Nanobody recognition of a Cellvibrionales transporter

A surface crowded with charges of both signs poses a difficult problem for a binder, because every polar group it buries must be compensated for the water it loses. The site considered here, on a transporter from Cellvibrionales, mixed glutamates and arginines with a few nonpolar side chains across its strands and loops. The binder was a nanobody of 115 residues.

Target sequence, possibly a single domain of the protein: MHIEYGRFLFILCLLPAAARGDGSSIDKVYHPYVEQLEWELEWRLTHADENPLTGTKGEQKHRFGLGRAVSEFVFIEGYLIAEDSAGENFDLAAYEFDFLWQLSEQGEYSLDYGLLLELEKTHNEDVWEFSTTLLLEREFGRFSGTANLGVEYEWGEGIQDEVETSLALQTRYRYSPRLEPAVELYTGEDTLGVGPVLLGMERLGPMKALRWEAGAIFGLDSDTADYTLRAVLEYEF

Starting nanobody: QLQLVESGGGLVQAGGSMRLSCAASRNIEYAETGWHRQAPGKQRELVAKIWFFVTFYADSVKGRFTISRDNTKNTVYLQMNSLKVEDTAVYYCAAIYFYSTNDYWGQGTQVTVSS

All structures and outcomes were computed, so each change in binding is a prediction rather than a measurement. Residues are numbered sequentially along each chain, without an antibody numbering scheme. Each design was made from, and compared with, the working design, meaning the best one up to that point.

1. F98Y, in the binder's CDR3 loop, ranked worse than the starting nanobody. The replacement added a hydroxyl to an aromatic ring. Neither molecule could be placed reliably on the target, so no contact explained the result.

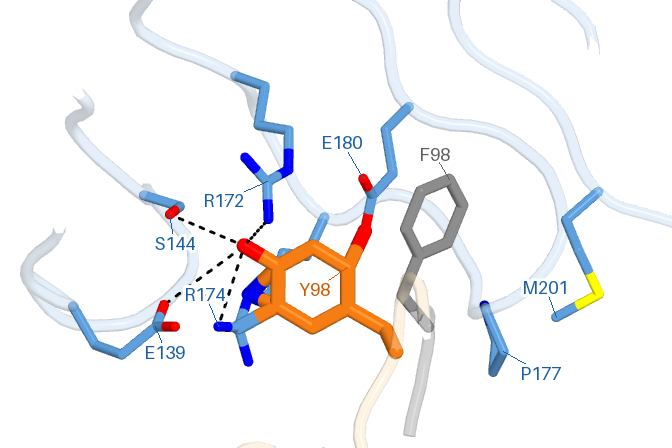
F98Y near target R174, P177 and E180, with the old side chain gray, the new one orange and target residues blue. Only one of the repeated predictions is pictured each time, with dashes for its possible hydrogen bonds; some don't hold up in repeat predictions, and the text doesn't count them.

2. I96P, also in CDR3, was disfavored by the calculation. Proline removes a backbone hydrogen-bond donor and restricts the shape of a loop, but with the binding geometry uncertain before and after, that explanation remained conjecture.

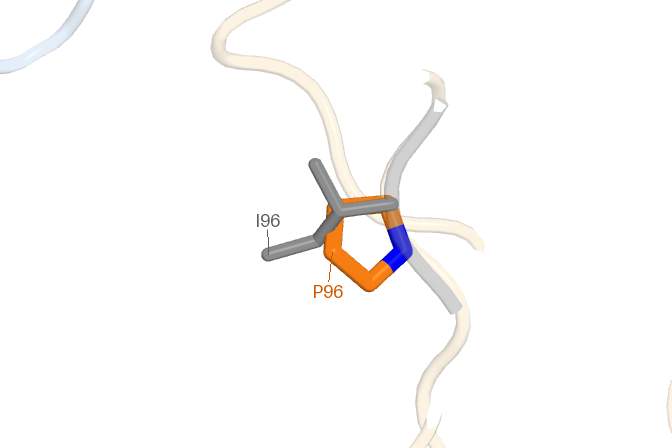
I96P, with the old binder laid onto the new pose and no target residue near enough to draw.

3. With Y99R, predicted affinity fell. A flexible cation took the place of an aromatic residue in CDR3, and again there was no dependable model of the complex to interpret. The starting nanobody remained the working design.

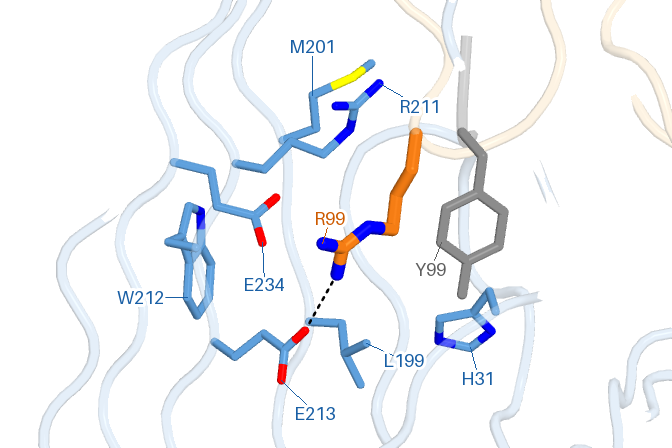
Y99R with target residues including L199, M201, R211 and E213.

4. W51T, in CDR2, was predicted to stabilize the complex. The nanobody now took up a defined position, although T51 itself made no consistent contact with the target. The benefit probably came from removing a bulky indole that hindered the fit of the surrounding loops. T51 was carried forward.

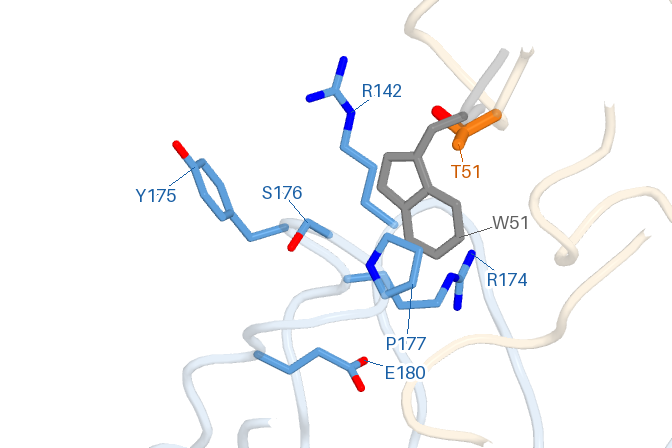
W51T beside target R142, R174, Y175, S176 and P177.

5. T101R ranked far worse. In CDR3, T101 had hydrogen-bonded to target E35 and E236 through its side chain and to E35 and R203 through its backbone, while resting against target M201, A209 and R211. With arginine, the complex lost its defined arrangement. Nearby glutamates might seem to invite a cation, but the long side chain probably could not fit where the small hydroxyl had served.

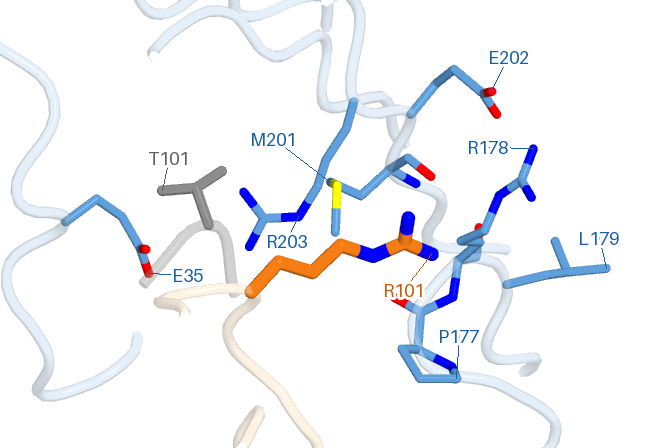
T101R laid onto the earlier design's pose, near target E35, M201 and R203.

6. S100K was expected to hurt binding. The CDR3 serine had hydrogen-bonded to target E35, whereas lysine lay against target E35 and Q106 without forming a salt bridge. Backbone hydrogen bonds to target R203 and R211 appeared, but binder N102 lost its bonds to the backbone of target V34 and Q36, and binder Y99 its bond to target E213. The longer side chain seemed to disturb a closely spaced polar network.

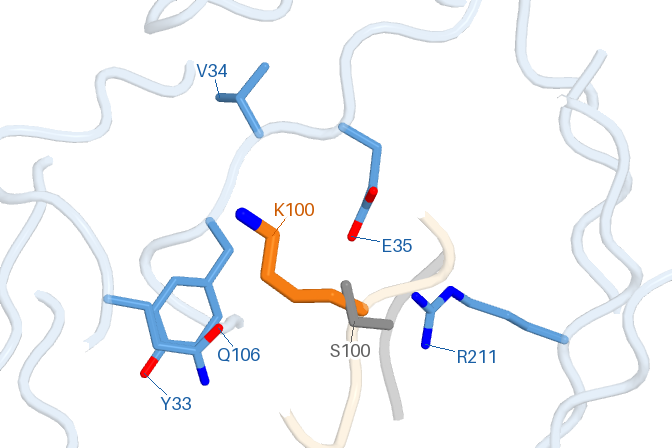
S100K with target V34, E35, Q106 and R211.

7. D103Y left predicted affinity about the same. The CDR3 aspartate had only grazed target R203, and tyrosine lay more fully against it. The added contact brought no evident advantage, and D103 stayed.

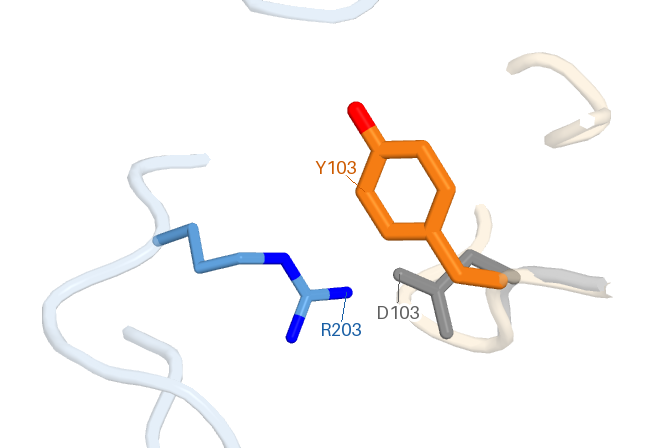
D103Y beside target R203.

8. F53D was favored by the calculation. In CDR2, the phenyl ring had leaned on target R142, and aspartate formed a salt bridge with the same arginine. Charge pairing apparently suited this loop residue better than nonpolar contact, even though binder N102 lost touch with target E35. D53 joined T51 in the working design.

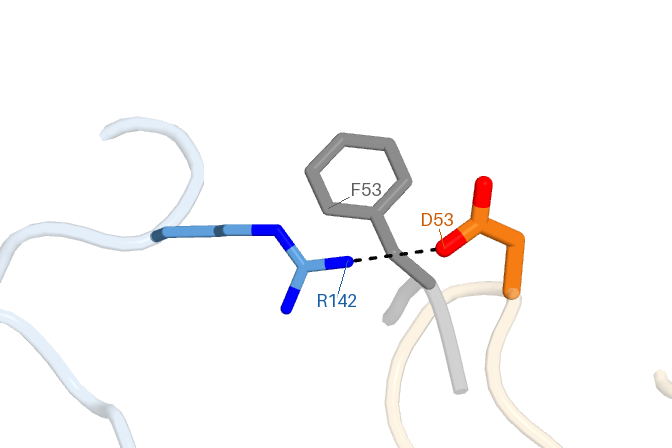
F53D beside target R142.

9. R26S+Y99W ranked about level with the working design. In CDR1, serine gave up the arginine's salt bridge to target E105 and only brushed target Q106 and G107. In CDR3, tryptophan lost the hydrogen bond to target E213 but gained others to target P177, G200 and R211. Losses and gains may have cancelled, although neither replacement was tested alone. The pair was not kept.

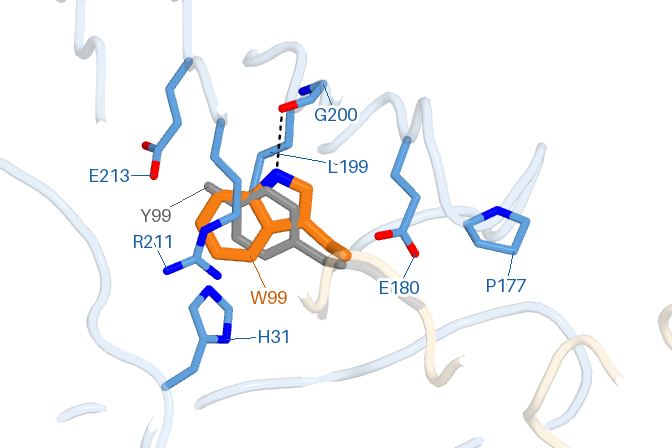
Y99W among target P177, L199, G200, R211 and E213.

10. D53E+F98M was strongly disfavored by the calculation. Binder D53 had paired with target R142, and binder F98 had covered target R174, S176, P177 and E180. The variant could no longer be positioned with confidence. Lengthening the acid, losing the flat ring, or both could have been responsible.

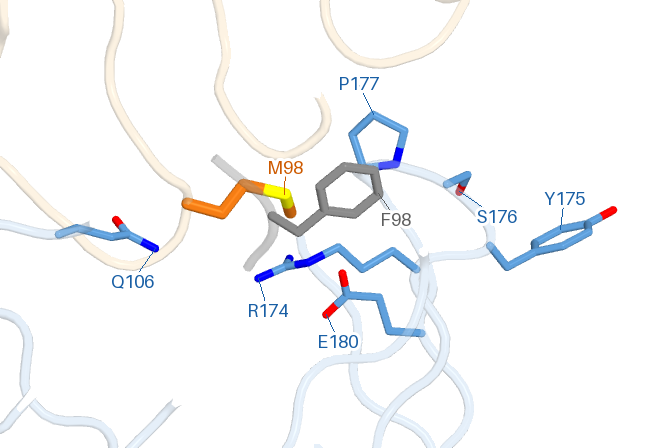
F98M with target R174, S176, P177 and E180.

11. With F52D, predicted affinity fell sharply. This CDR2 phenylalanine had rested on target G141, R142 and R174, and without it no reliable binding mode emerged. The same exchange had been favored at neighboring position 53, so nearness to arginine was not enough to justify an acid. Position 52 probably needed the ring's broad surface.

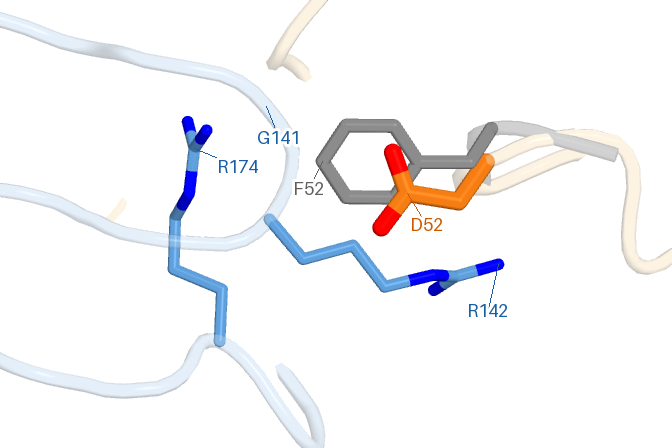
F52D laid onto the earlier design's pose, beside target G141, R142 and R174.

12. D103Y, now in the presence of D53, made no appreciable difference to the ranking. Tyrosine again settled against target R203, while binder N102 regained contact with target E35 and binder F52 lost contact with target G141. The working design kept its aspartate.

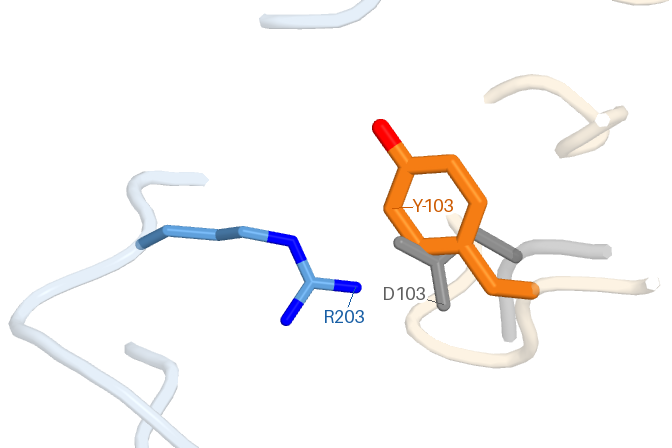
D103Y next to target R203.

13. I96S raised predicted affinity. Isoleucine had made no lasting contact from this CDR3 position, and serine scarcely reached target R203, so direct contacts explained little. Elsewhere, binder R26 gained a salt bridge to target E108 and binder N27 a backbone hydrogen bond with target G107, while a few contacts were lost, including a hydrogen bond from binder Q1 to target E72. A small residue without proline's constraint may have let the loops settle differently. S96 was retained.

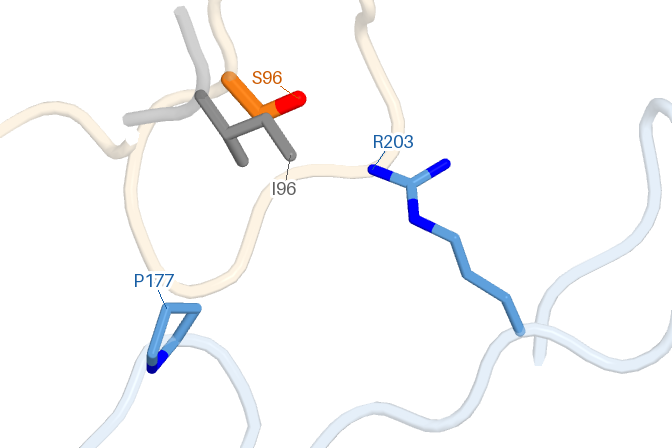
I96S with target P177 and R203.

14. T51W, which restored the starting residue, was predicted to destabilize the complex. Threonine had hardly met target P177, whereas tryptophan spread over target R142 and R174 through P177. However, binder F98 lost contact with target R174 and S176, and binder R26 lost its salt bridge to target E108. The indole appeared to compete with F98 for one surface, consistent with design 4. T51 stayed.

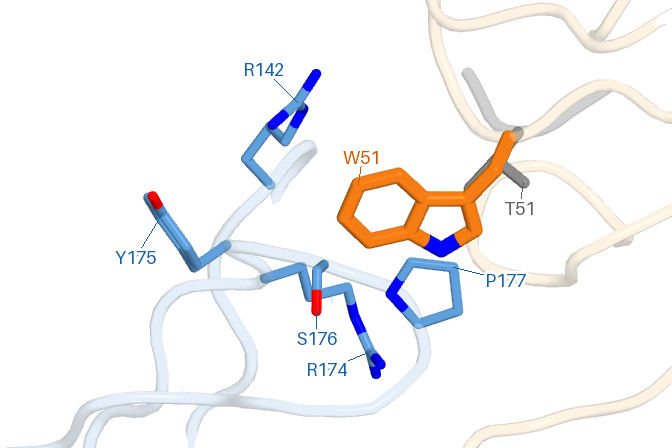
T51W with target R142, R174, Y175, S176 and P177.

15. F52D, repeated with S96 in place, ranked far worse. The ring's contacts with target G141, R142 and R174 again gave way to an ill-defined complex, reinforcing the inference that a carboxylate could not substitute for this packing.

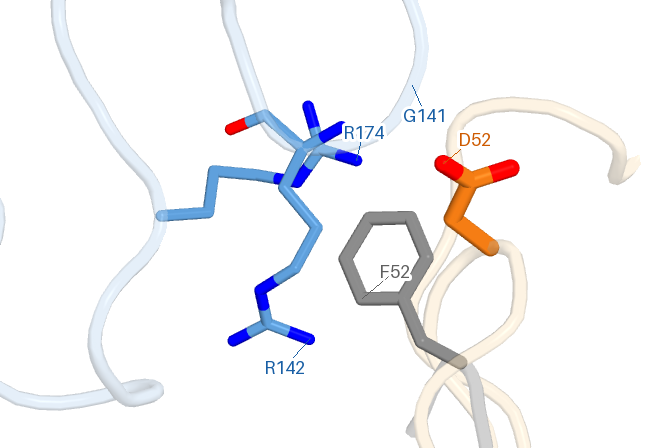
F52D near target G141, R142 and R174.

16. R26Y+Y99M was expected to help binding. In CDR1, tyrosine lay along target E105, G107 and E108, giving up the arginine's salt bridges. In CDR3, methionine lost the hydrogen bond to target E213 but kept contact with target L199 and G200 and the backbone bond to R211. It also reached target R178, E180 and M201, and its backbone bonded to that of target P177. A flexible nonpolar chain may have followed this surface better than a ring, although binder F98 and T101 each lost some packing. Neither replacement could be credited separately, and both were kept.

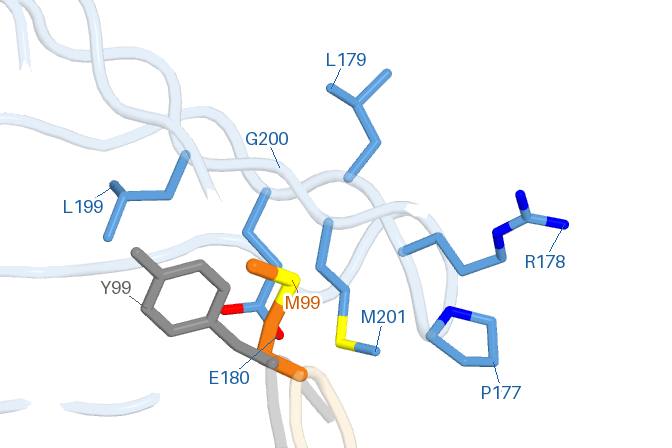
Y99M among target P177, R178, E180, L199, G200 and M201.

The best design overall was design 16, carrying R26Y+W51T+F53D+I96S+Y99M. It ranked far better than the start, and its interface was predicted with confidence.

Final nanobody: QLQLVESGGGLVQAGGSMRLSCAASYNIEYAETGWHRQAPGKQRELVAKITFDVTFYADSVKGRFTISRDNTKNTVYLQMNSLKVEDTAVYYCAASYFMSTNDYWGQGTQVTVSS

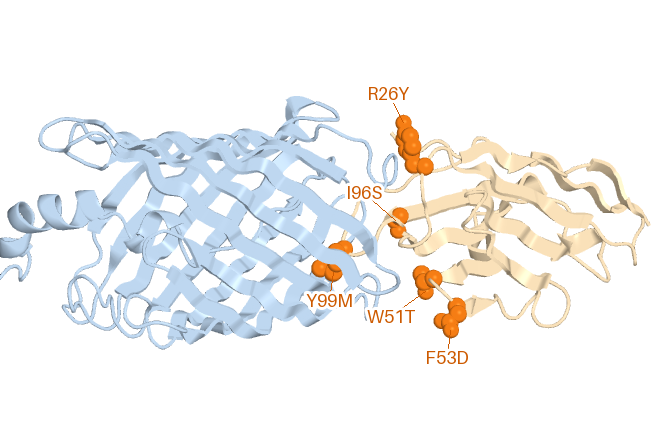
The final complex, with the target pale blue, the binder pale orange and side chains that differ from the start as orange spheres.

The predictions favored an interface carried by CDR3 and CDR2, with CDR1 lying along the target loop around G107. Packing came from binder F52 against target G141, R142 and R174, from binder F98 over target S176 and P177, and from binder M99 across target L199 to M201. The evidence for F98 was less direct than for F52, and M99 was favored only as a pair with Y26. Polar recognition came from a short acid at binder position 53, facing target R142, and small hydroxyl side chains at 100 and 101, facing target E35. Small polar residues were preferred at binder positions 51 and 96 despite making little contact. Position 103 had tolerated tyrosine, although its aspartate finally paired with target R203.

The choices to avoid, by these calculations, were an acid at binder position 52, long cations at 99 to 101, tryptophan at 51, proline at 96 and tyrosine at 98. An opposite charge or a larger contact surface appeared to help only where the side chain also fitted among its neighbors.